The target is a DUF424 domain-containing protein from Nitrososphaerota.

Target sequence: MSYWMKMHRSLTGEVVVAVCDSELLGLRLRVRDGYEVSVSPDFYMGRVVDWEGVKRAMEGATIINLLGNDVVSRAISEGLVCESACIEVGGIKHVQLFR

Starting antibody Fv, numbered sequentially along each chain: VH: EVQLVESGGGLVQPGGSLRLSCAASGFIFSIYAIHWVRQAPGKGLEWVAYINVQEGKTDYADSVKGRFTISADTSKNTAYLQMNSLRAEDTAVYYCSRSLFFIPLLNELDYWGQGTLVTVSS VL: DIQMTQSPSSLSASVGDRVTITCRASQAIGNYLAWYQQKPGKAPKLLIYAASKLQSGVPSRFSGSGSGTDFTLTISSLQPEDFATYYCQSALGGVTFGQGTKVEIK

Structure prediction before any mutation:
């Protein structure tokens, strides 16, 4: 499986790793009536990585944003997130991790 | 240090206009959302509007739709709230705040300014 | 829109008391719920995010619990600086605040 991943950095040490399943990029997901969330290329489109690349980047992150049934399920199966911390957005799993 | 500083409040007559500014520093402005939240005297918190700075996406509370416009200038790290057709019920302290993290799903507000008072009175 | 119903609207307590405030969302919001503290004349301050996680610098006597629709803020041993108004907020999609709970000294 491949994922889109982008790292965002501040001069003050904030490191945000944004990861989504590759097929989601550019889609609009309905959260509820009147609210859509774009799977924004500006936020997620850095480079294409495999799961090992995601894990490696997560080691250096202060904030991790995972969007997608594949990436979230993989993180749950490896014990990196609890299922209870996840939500669904238009049928798509999402989780945010704070380090 | 994360800072948000509001300015532009004051006394205005009903039907008037006012522009609030929220100057931001100490974080990656372009990837956060900026929110305006107001509090009428003696009342609770009421969300007003947000802008997702990176995408330019905006949304508004029903009570202000069509009258208020939120915008951002990334070159100045500043968000604005243009308030038109002001009414007495718009009288409040206006706070700007930022989302804790990426906005599409999570709008927890981790840093707040000190607020600026808007009084709409005849 | 999601409606947030907060209870009680006010309470009186003594230093050292255990204080519990509840919040109910009109729809399931997972754990995307925040708690804020506001003192008179001051901006709100984030206490709890993601239903149960303490914001940096918040004392460990504050804790949050719940998921879905029912959430609780607990102050395990009330201190003099904790007399304030507390708000819950739905953070999923749109932003909606509860009505607030004023915690007063007895």
């Amino acid at each position: 499986m491949s994922y889109w991943m982008k790292m965002h950095r501040s001069l003050t040490g904030e490191v945000v790793v944004a990861v989504c399943d590759s097929e989601l990029l550019g889609l609009r997901l309905r959260v509820r009536d009147g609210y859509e969330v774009s799977v924004s290329p500006d936020f997620y489109m850095g480079r294409v990585v495999d799961w090992e690349g995601v894990k490696r980047a997560m080691e250096g992150a202060t904030i991790i944003n995972l969007l997608g049934n594949d990436v979230v399920s993989r993180a749950i199966s490896e014990g990196l997130v609890c299922e209870s911390a996840c939500i669904e957005v238009g049928g798509i799993k999402h989780v945010q991790l704070f380090r | 240090e994360v800072q948000l500083v509001e300015s532009g409040g004051g006394l205005v007559q009903p039907g008037g206009s006012l522009r609030l500014s929220c100057a931001a520093s100490g974080f990656i402005f372009s990837i956060y959302a900026i929110h305006w939240v107001r509090q009428a005297p003696g009342k609770g918190l009421e969300w007003v509007a947000y802008i997702n700075v990176q995408e330019g996406k905006t949304d508004y509370a029903d009570s202000v739709k069509g009258r208020f416009t939120i915008s951002a200038d990334t070159s100045k790290n500043t968000a604005y709230l243009q308030m038109n057709s002001l009414r007495a019920e718009d009288t409040a302290v206006y706070y700007c705040s930022r989302s804790l993290f990426f906005i599409p799903l999570l709008n927890e507000l981790d840093y707040w300014g000190q607020g600026t008072l808007v009084t709409v009175s005849s | 829109d999601i409606q947030m119903t907060q209870s009680p609207s006010s309470l009186s307590a003594s230093v050292g008391d255990r204080v519990t405030i509840t919040c109910r969302a009109s729809q399931a919001i997972g754990n995307y719920l925040a708690w804020y503290q506001q003192k008179p004349g001051k901006a709100p301050k984030l206490l709890i995010y993601a239903a149960s996680k303490l914001q940096s610098g918040v004392p460990s006597r504050f804790s949050g619990s719940g998921s879905g629709t029912d959430f609780t803020l607990t102050i395990s041993s009330l201190q003099p600086e904790d007399f304030a108004t507390y708000y819950c907020q739905s953070a999923l999609g749109g932003v909606t605040f509860g009505q607030g709970t004023k915690v007063e000294i007895k």

Every structure and binding effect described here is computed rather than measured.

## Mutant 1

Are heavy-chain E55I and F101M with light-chain Y49D expected to enhance or reduce affinity? They are expected to reduce it sharply, so the starting design remains the template.

In the template, heavy-chain Glu55 hydrogen-bonds to target Ser40, heavy-chain Phe101 rests against target Asn65 and Gln96, and light-chain Tyr49 has no lasting contact. Isoleucine cannot make that hydrogen bond, and methionine lacks the flat ring. Either loss could matter, but the mutant cannot be placed reliably on the target.

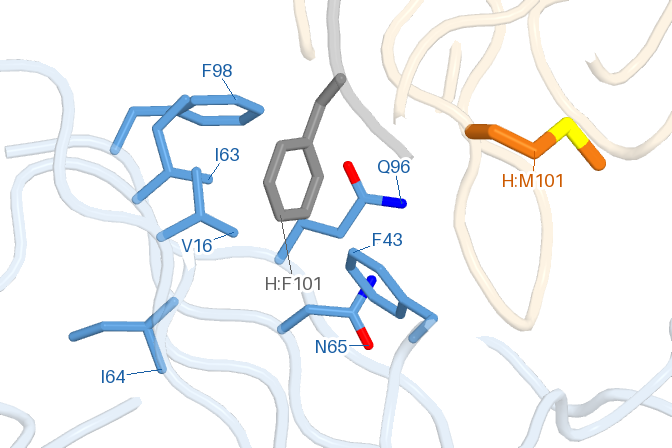
Heavy-chain F101M is overlaid on the template's pose near target Asn65 and Gln96, with the old side chain gray, the new one orange and target residues blue. Throughout, dashed lines are the polar contacts of just the one model drawn; the text follows the consensus of the predictions, so the two can differ.

## Mutant 2

After heavy-chain D59S and F101G with light-chain G94D, how well does this binder bind? Probably less well, and the template stands.

Heavy-chain Asp59 makes no consistent contact, and light-chain Gly94 only grazes target Tyr35. Glycine at heavy-chain 101 removes the ring and makes CDR-H3 more flexible. That is a plausible cause, though the mutant's pose is uncertain and the mutations are not separated.

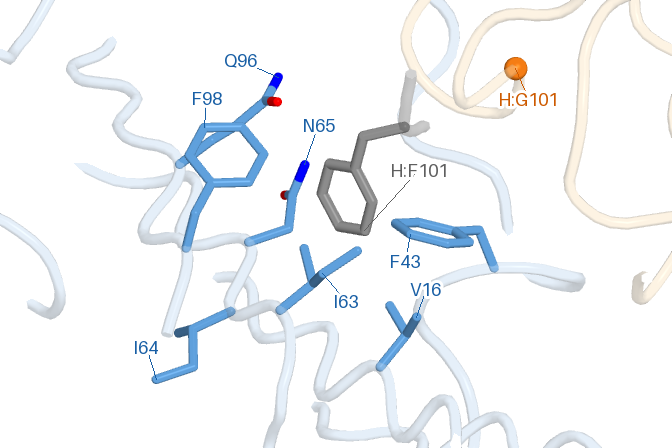
Heavy-chain F101G is overlaid on the template's pose near target Asn65 and Gln96.

## Mutant 3

Does the light-chain K53I mutant hold the target more tightly? Seemingly yes, by a large predicted margin, and it becomes the template.

Lys53, in CDR-L2, has no stable contact, whereas isoleucine settles against target Ala85. A hydrophobic side chain probably suits this small nonpolar residue better than a charged one. Heavy-chain Ile28, Phe101 and Leu105 also gain contacts with target Glu14, His94 and Glu36, respectively.

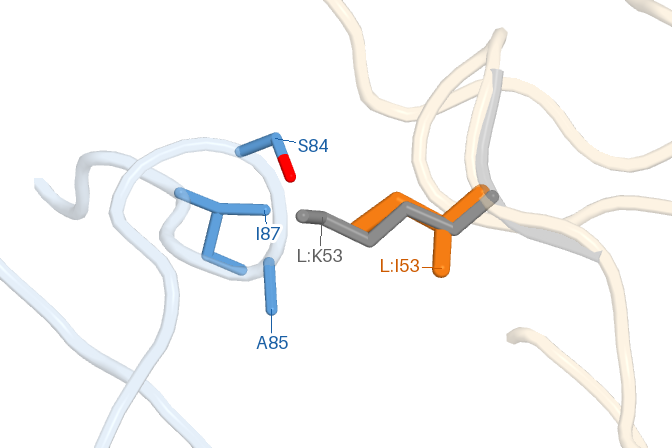
Light-chain K53I is shown beside target Ser84, Ala85 and Ile87, with the earlier binder overlaid on the new pose.

## Mutant 4

Does heavy-chain F101I give the target a stronger partner than the template? No, the prediction is a far weaker one, and the mutation is dropped.

Phe101 lies against target Ile87, His94 and Gln96, while isoleucine holds none of them. The backbone of heavy-chain Phe102 also loses its hydrogen bond to target Gln96. Light-chain Asn31 and Tyr32 pick up target Ile87 without making up the difference. This site appears to need the ring's reach and shape as well as hydrophobicity.

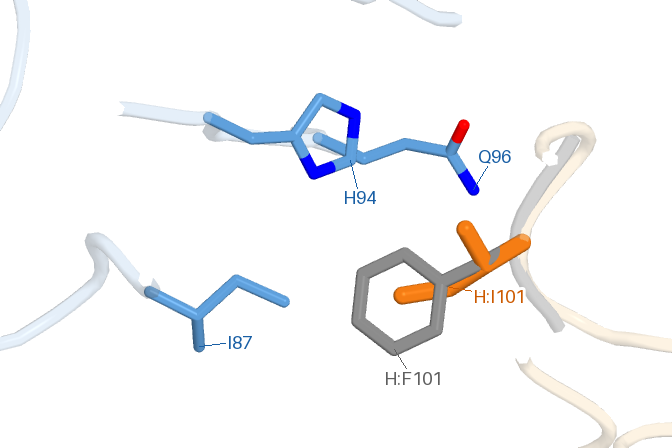
Heavy-chain F101I is shown with target Ile87, His94 and Gln96.

## Mutant 5

Would heavy-chain L105H with light-chain N31F count as affinity-maturing? No, the pair badly erodes predicted affinity and is discarded.

Heavy-chain Leu105 covers target Tyr35, Glu36 and Val37, but the more polar histidine only brushes Glu36. Light-chain Phe31 loses the faint contact that asparagine has with target Ile87, and the heavy-chain Phe102 hydrogen bond disappears here too. Losing the leucine's nonpolar cover is the likelier cause, though neither mutation is tested alone.

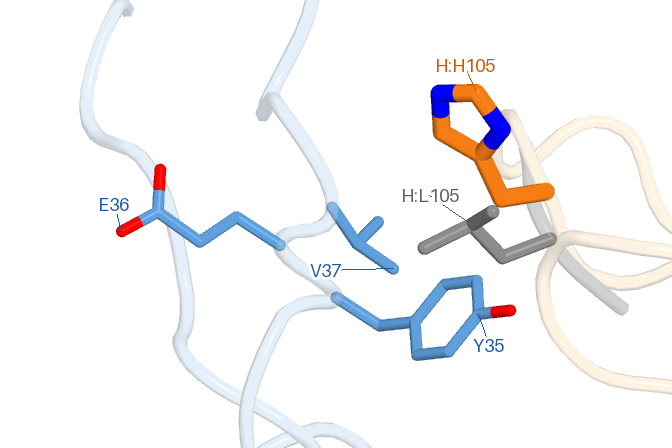
Heavy-chain L105H is shown with target Tyr35, Glu36 and Val37.

## Mutant 6

Are heavy-chain Y32H and R98S expected to raise or lower affinity? They are expected to lower it greatly, and the template is unchanged.

Both residues face target Glu14: Tyr32 donates a hydrogen bond, and Arg98 sits at the edge of contact. Histidine is shorter than tyrosine, and serine has no positive charge, so the carboxylate may lose both partners. Without a dependable pose, this remains conjecture.

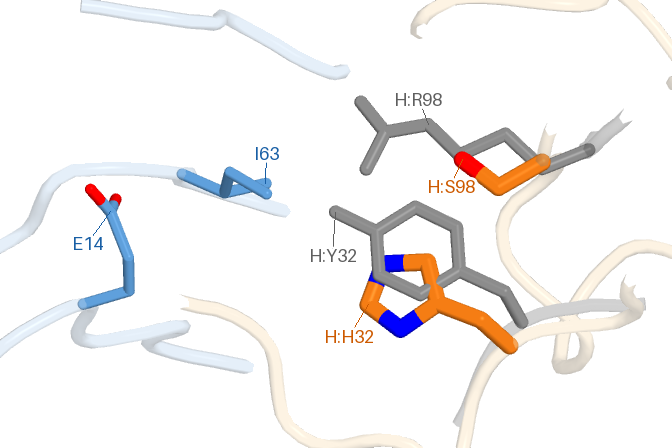
Heavy-chain Y32H and R98S are shown with target Glu14 and Ile63.

## Mutant 7

After heavy-chain Q54S and I103L with light-chain Y32F, how well does the antibody bind? Probably better, and all three enter the template.

Heavy-chain Leu103 keeps isoleucine's contacts with target Val37 and His94 and exchanges Tyr44 for Leu67 and Val89, which may mean a better hydrophobic fit. Light-chain Phe32 stays against target Val31, and the light-chain Ala28 backbone gains a hydrogen bond to target Arg32.

Other hydrogen bonds go: heavy-chain 54 to the target Asp42 backbone, light-chain 32 to the target Glu88 backbone, and heavy-chain Phe102 to target Gln96. They seem dispensable here, but the gain belongs to the mutations as a group.

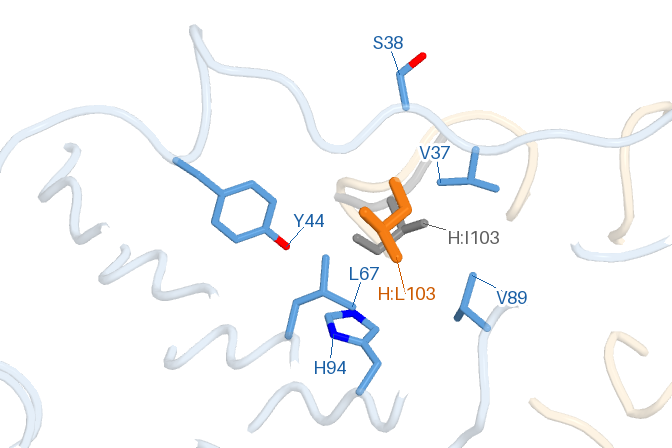
Heavy-chain I103L is shown among target Val37, Tyr44, Leu67, Val89 and His94.

## Mutant 8

Does the mutant with heavy-chain I28L and L103I grip more tightly? Seemingly not; its modelled grip loosens greatly, and neither mutation stays.

Leu28 keeps target His8, Arg9 and Ser10 and its backbone hydrogen bond to Glu14, but stops nestling against Glu14, as does heavy-chain Tyr32. Ile103 loses target Leu67, and light-chain Leu92 loses target Val31. Both mutations merely move a branch point, so shape seems important at one or both positions.

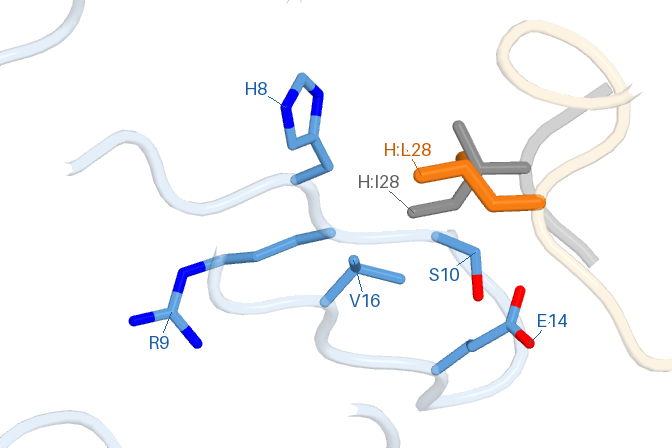
Heavy-chain I28L is shown with target His8, Arg9, Ser10 and Glu14.

## Mutant 9

Does heavy-chain I31F make a stronger partner for the target? No, a much weaker one is predicted, and isoleucine stays.

Ile31, in CDR-H1, fits against target His8, Val16 and Phe43. A rigid phenyl ring may be too bulky for that space, although the mutant yields no trustworthy pose to confirm it.

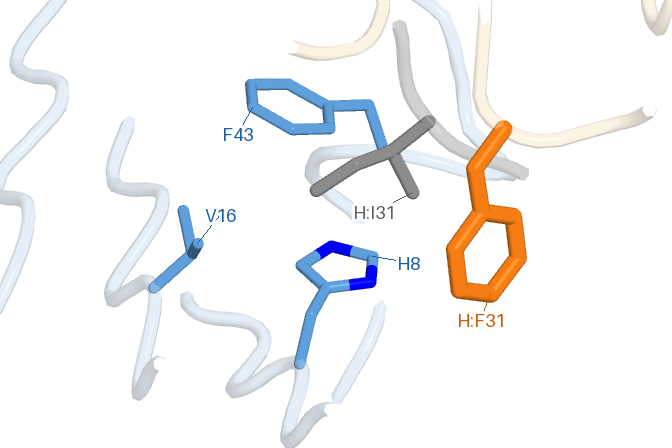
Heavy-chain I31F is shown with target His8, Val16 and Phe43.

## Mutant 10

Would the light-chain reversion I53K mature affinity? No, it erodes computed affinity, and the template keeps Ile53.

This time lysine touches target Ala85 and hydrogen-bonds to the Ser84 backbone, while heavy-chain Phe102 regains its bond to target Gln96. However, light-chain Phe32 and Leu92 lose target Val31 and Tyr35, respectively. As in mutant 3, isoleucine fares better, perhaps because partly burying lysine's charge costs more than a hydrogen bond repays.

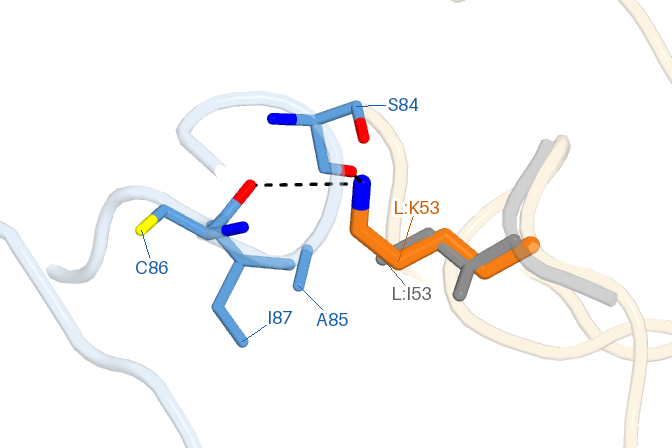
Light-chain I53K is shown with target Ser84 and Ala85.

## Mutant 11

Is light-chain L92Y expected to enhance or reduce affinity? It is expected to reduce it, so leucine remains.

Leu92, in CDR-L3, touches target Val31, Arg32 and Tyr35. Tyrosine adds hydrogen bonds with Val31 and Arg32 but gives up Tyr35. Nearby, light-chain Ala28 loses its bond to target Arg32, and light-chain Phe32 loses target Val31. The larger ring may unsettle its neighbors, outweighing some new CDR-H3 contacts.

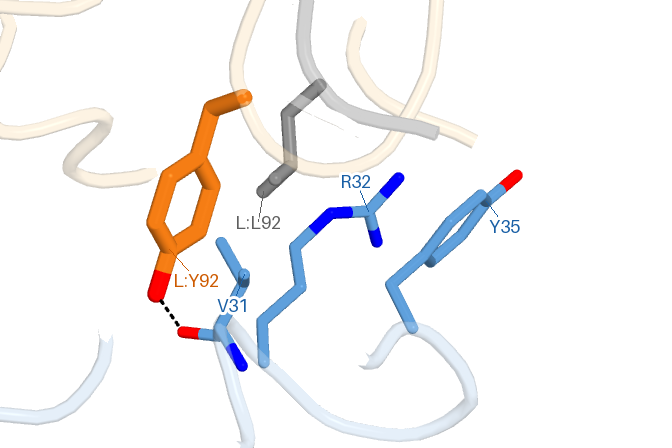
Light-chain L92Y is shown with target Val31, Arg32 and Tyr35.

## Mutant 12

After heavy-chain I28V and light-chain G30D, how well does the binder bind? Probably better, and this becomes the template.

Heavy-chain Val28, branched near the backbone like isoleucine, preserves the contacts with target His8, Arg9, Ser10 and Glu14. Light-chain Gly30 has no regular partner, whereas aspartate forms a salt bridge with target Arg32. That charge pairing is the likelier source of the gain, though it is not tested alone.

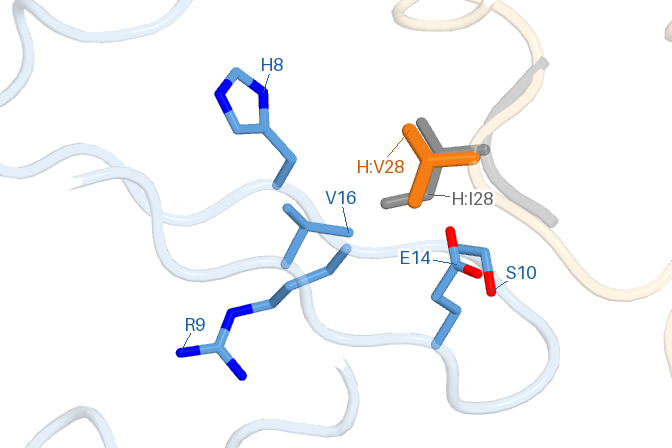
Heavy-chain I28V is shown with target His8, Arg9, Ser10 and Glu14.

## Mutant 13

Does the light-chain I53L mutant hold on more tightly? Seemingly not; its predicted grip stays similar, and the template is retained.

Leucine meets target Ala85 as isoleucine does, and light-chain Leu92 slips off target Arg32 at no evident cost. Position 53 apparently depends more on nonpolar character than on exact branching.

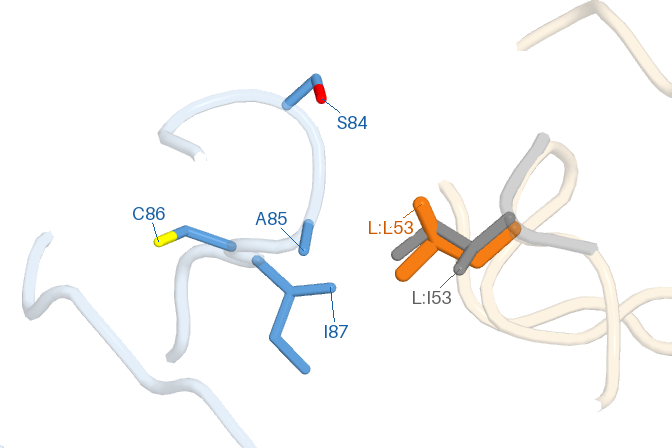
Light-chain I53L is shown with target Ser84, Ala85 and Ile87.

## Mutant 14

Does heavy-chain L105M offer the target a stronger partner? No, a roughly equivalent one is predicted, and Leu105 stays.

Leucine touches target Val31, Tyr35 and Val37, while methionine keeps only Tyr35. The contacts do not explain why this costs so little. A flexible hydrophobic side chain on Tyr35 may be enough.

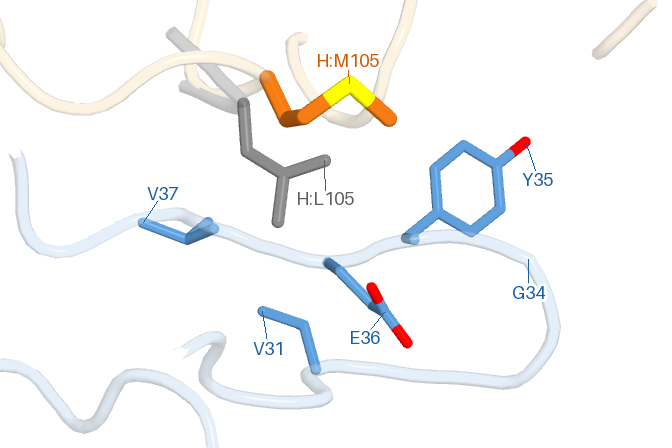
Heavy-chain L105M is shown with target Val31, Tyr35 and Val37.

## Mutant 15

Would heavy-chain S54G with light-chain A50D be affinity-maturing? No, predicted affinity falls, and both are set aside.

Neither serine nor glycine at heavy-chain 54 stays in contact with the target. Light-chain Ala50 skims target Ile87, while aspartate presses against it, and light-chain Leu92 loses target Arg32. A carboxylate beside a nonpolar residue may be costly, though glycine could also loosen CDR-H2.

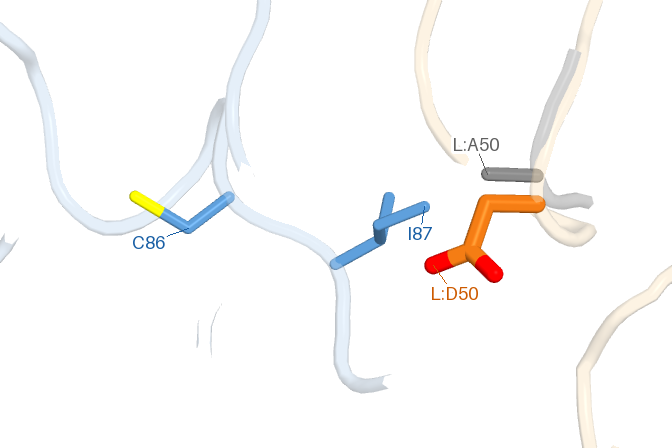
Light-chain A50D is shown with target Cys86 and Ile87.

## What the predictions favor

The best design is mutant 12, which carries heavy-chain I28V, Q54S and I103L and light-chain G30D, Y32F and K53I. It is predicted to bind far better than the starting design, with a confidently modelled interface.

Final sequence: VH: EVQLVESGGGLVQPGGSLRLSCAASGFVFSIYAIHWVRQAPGKGLEWVAYINVSEGKTDYADSVKGRFTISADTSKNTAYLQMNSLRAEDTAVYYCSRSLFFLPLLNELDYWGQGTLVTVSS VL: DIQMTQSPSSLSASVGDRVTITCRASQAIDNFLAWYQQKPGKAPKLLIYAASILQSGVPSRFSGSGSGTDFTLTISSLQPEDFATYYCQSALGGVTFGQGTKVEIK

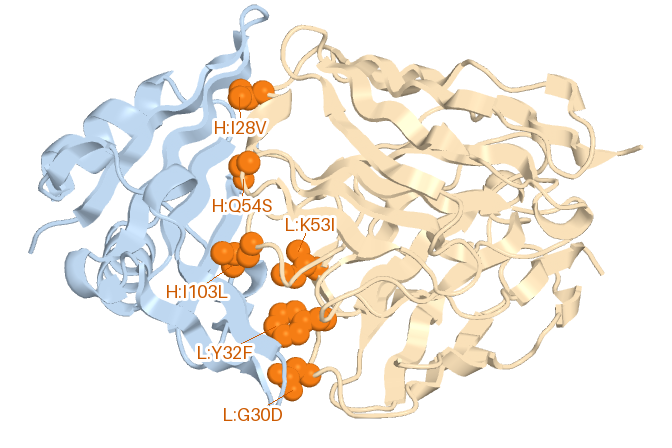
The final complex shows the target in pale blue and the binder in pale orange, with side chains that differ from the start as orange spheres.

The predictions favor a hydrophobic CDR-H3. Heavy-chain 101 needs its phenylalanine against target Ile87, His94 and Gln96. Heavy-chain Leu100 and Phe102, never varied, cover target Phe98, Val16, Phe43 and Ile63. Leucine appears to suit heavy-chain 103, beside target Val37, Val89 and His94, and either leucine or methionine serves at 105, against target Tyr35.

In CDR-H1, the favored designs have valine or isoleucine at 28, along target His8 to Ser10, and isoleucine at 31. Heavy-chain Tyr32 and Arg98 give target Glu14 a hydrogen bond and a salt bridge.

On the light chain, the clearest preference is isoleucine or leucine at 53, against target Ala85. The best design also has Asp30 paired with target Arg32, Phe32 against target Val31, and Leu92 beside target Arg32 and Tyr35.

The predictions argue against larger rings at heavy-chain 31 and light-chain 92, and against lysine at light-chain 53. With less certainty, they also disfavor histidine at heavy-chain 105 and aspartate at light-chain 50. Extra hydrogen bonds do not appear to compensate for a poorer nonpolar fit.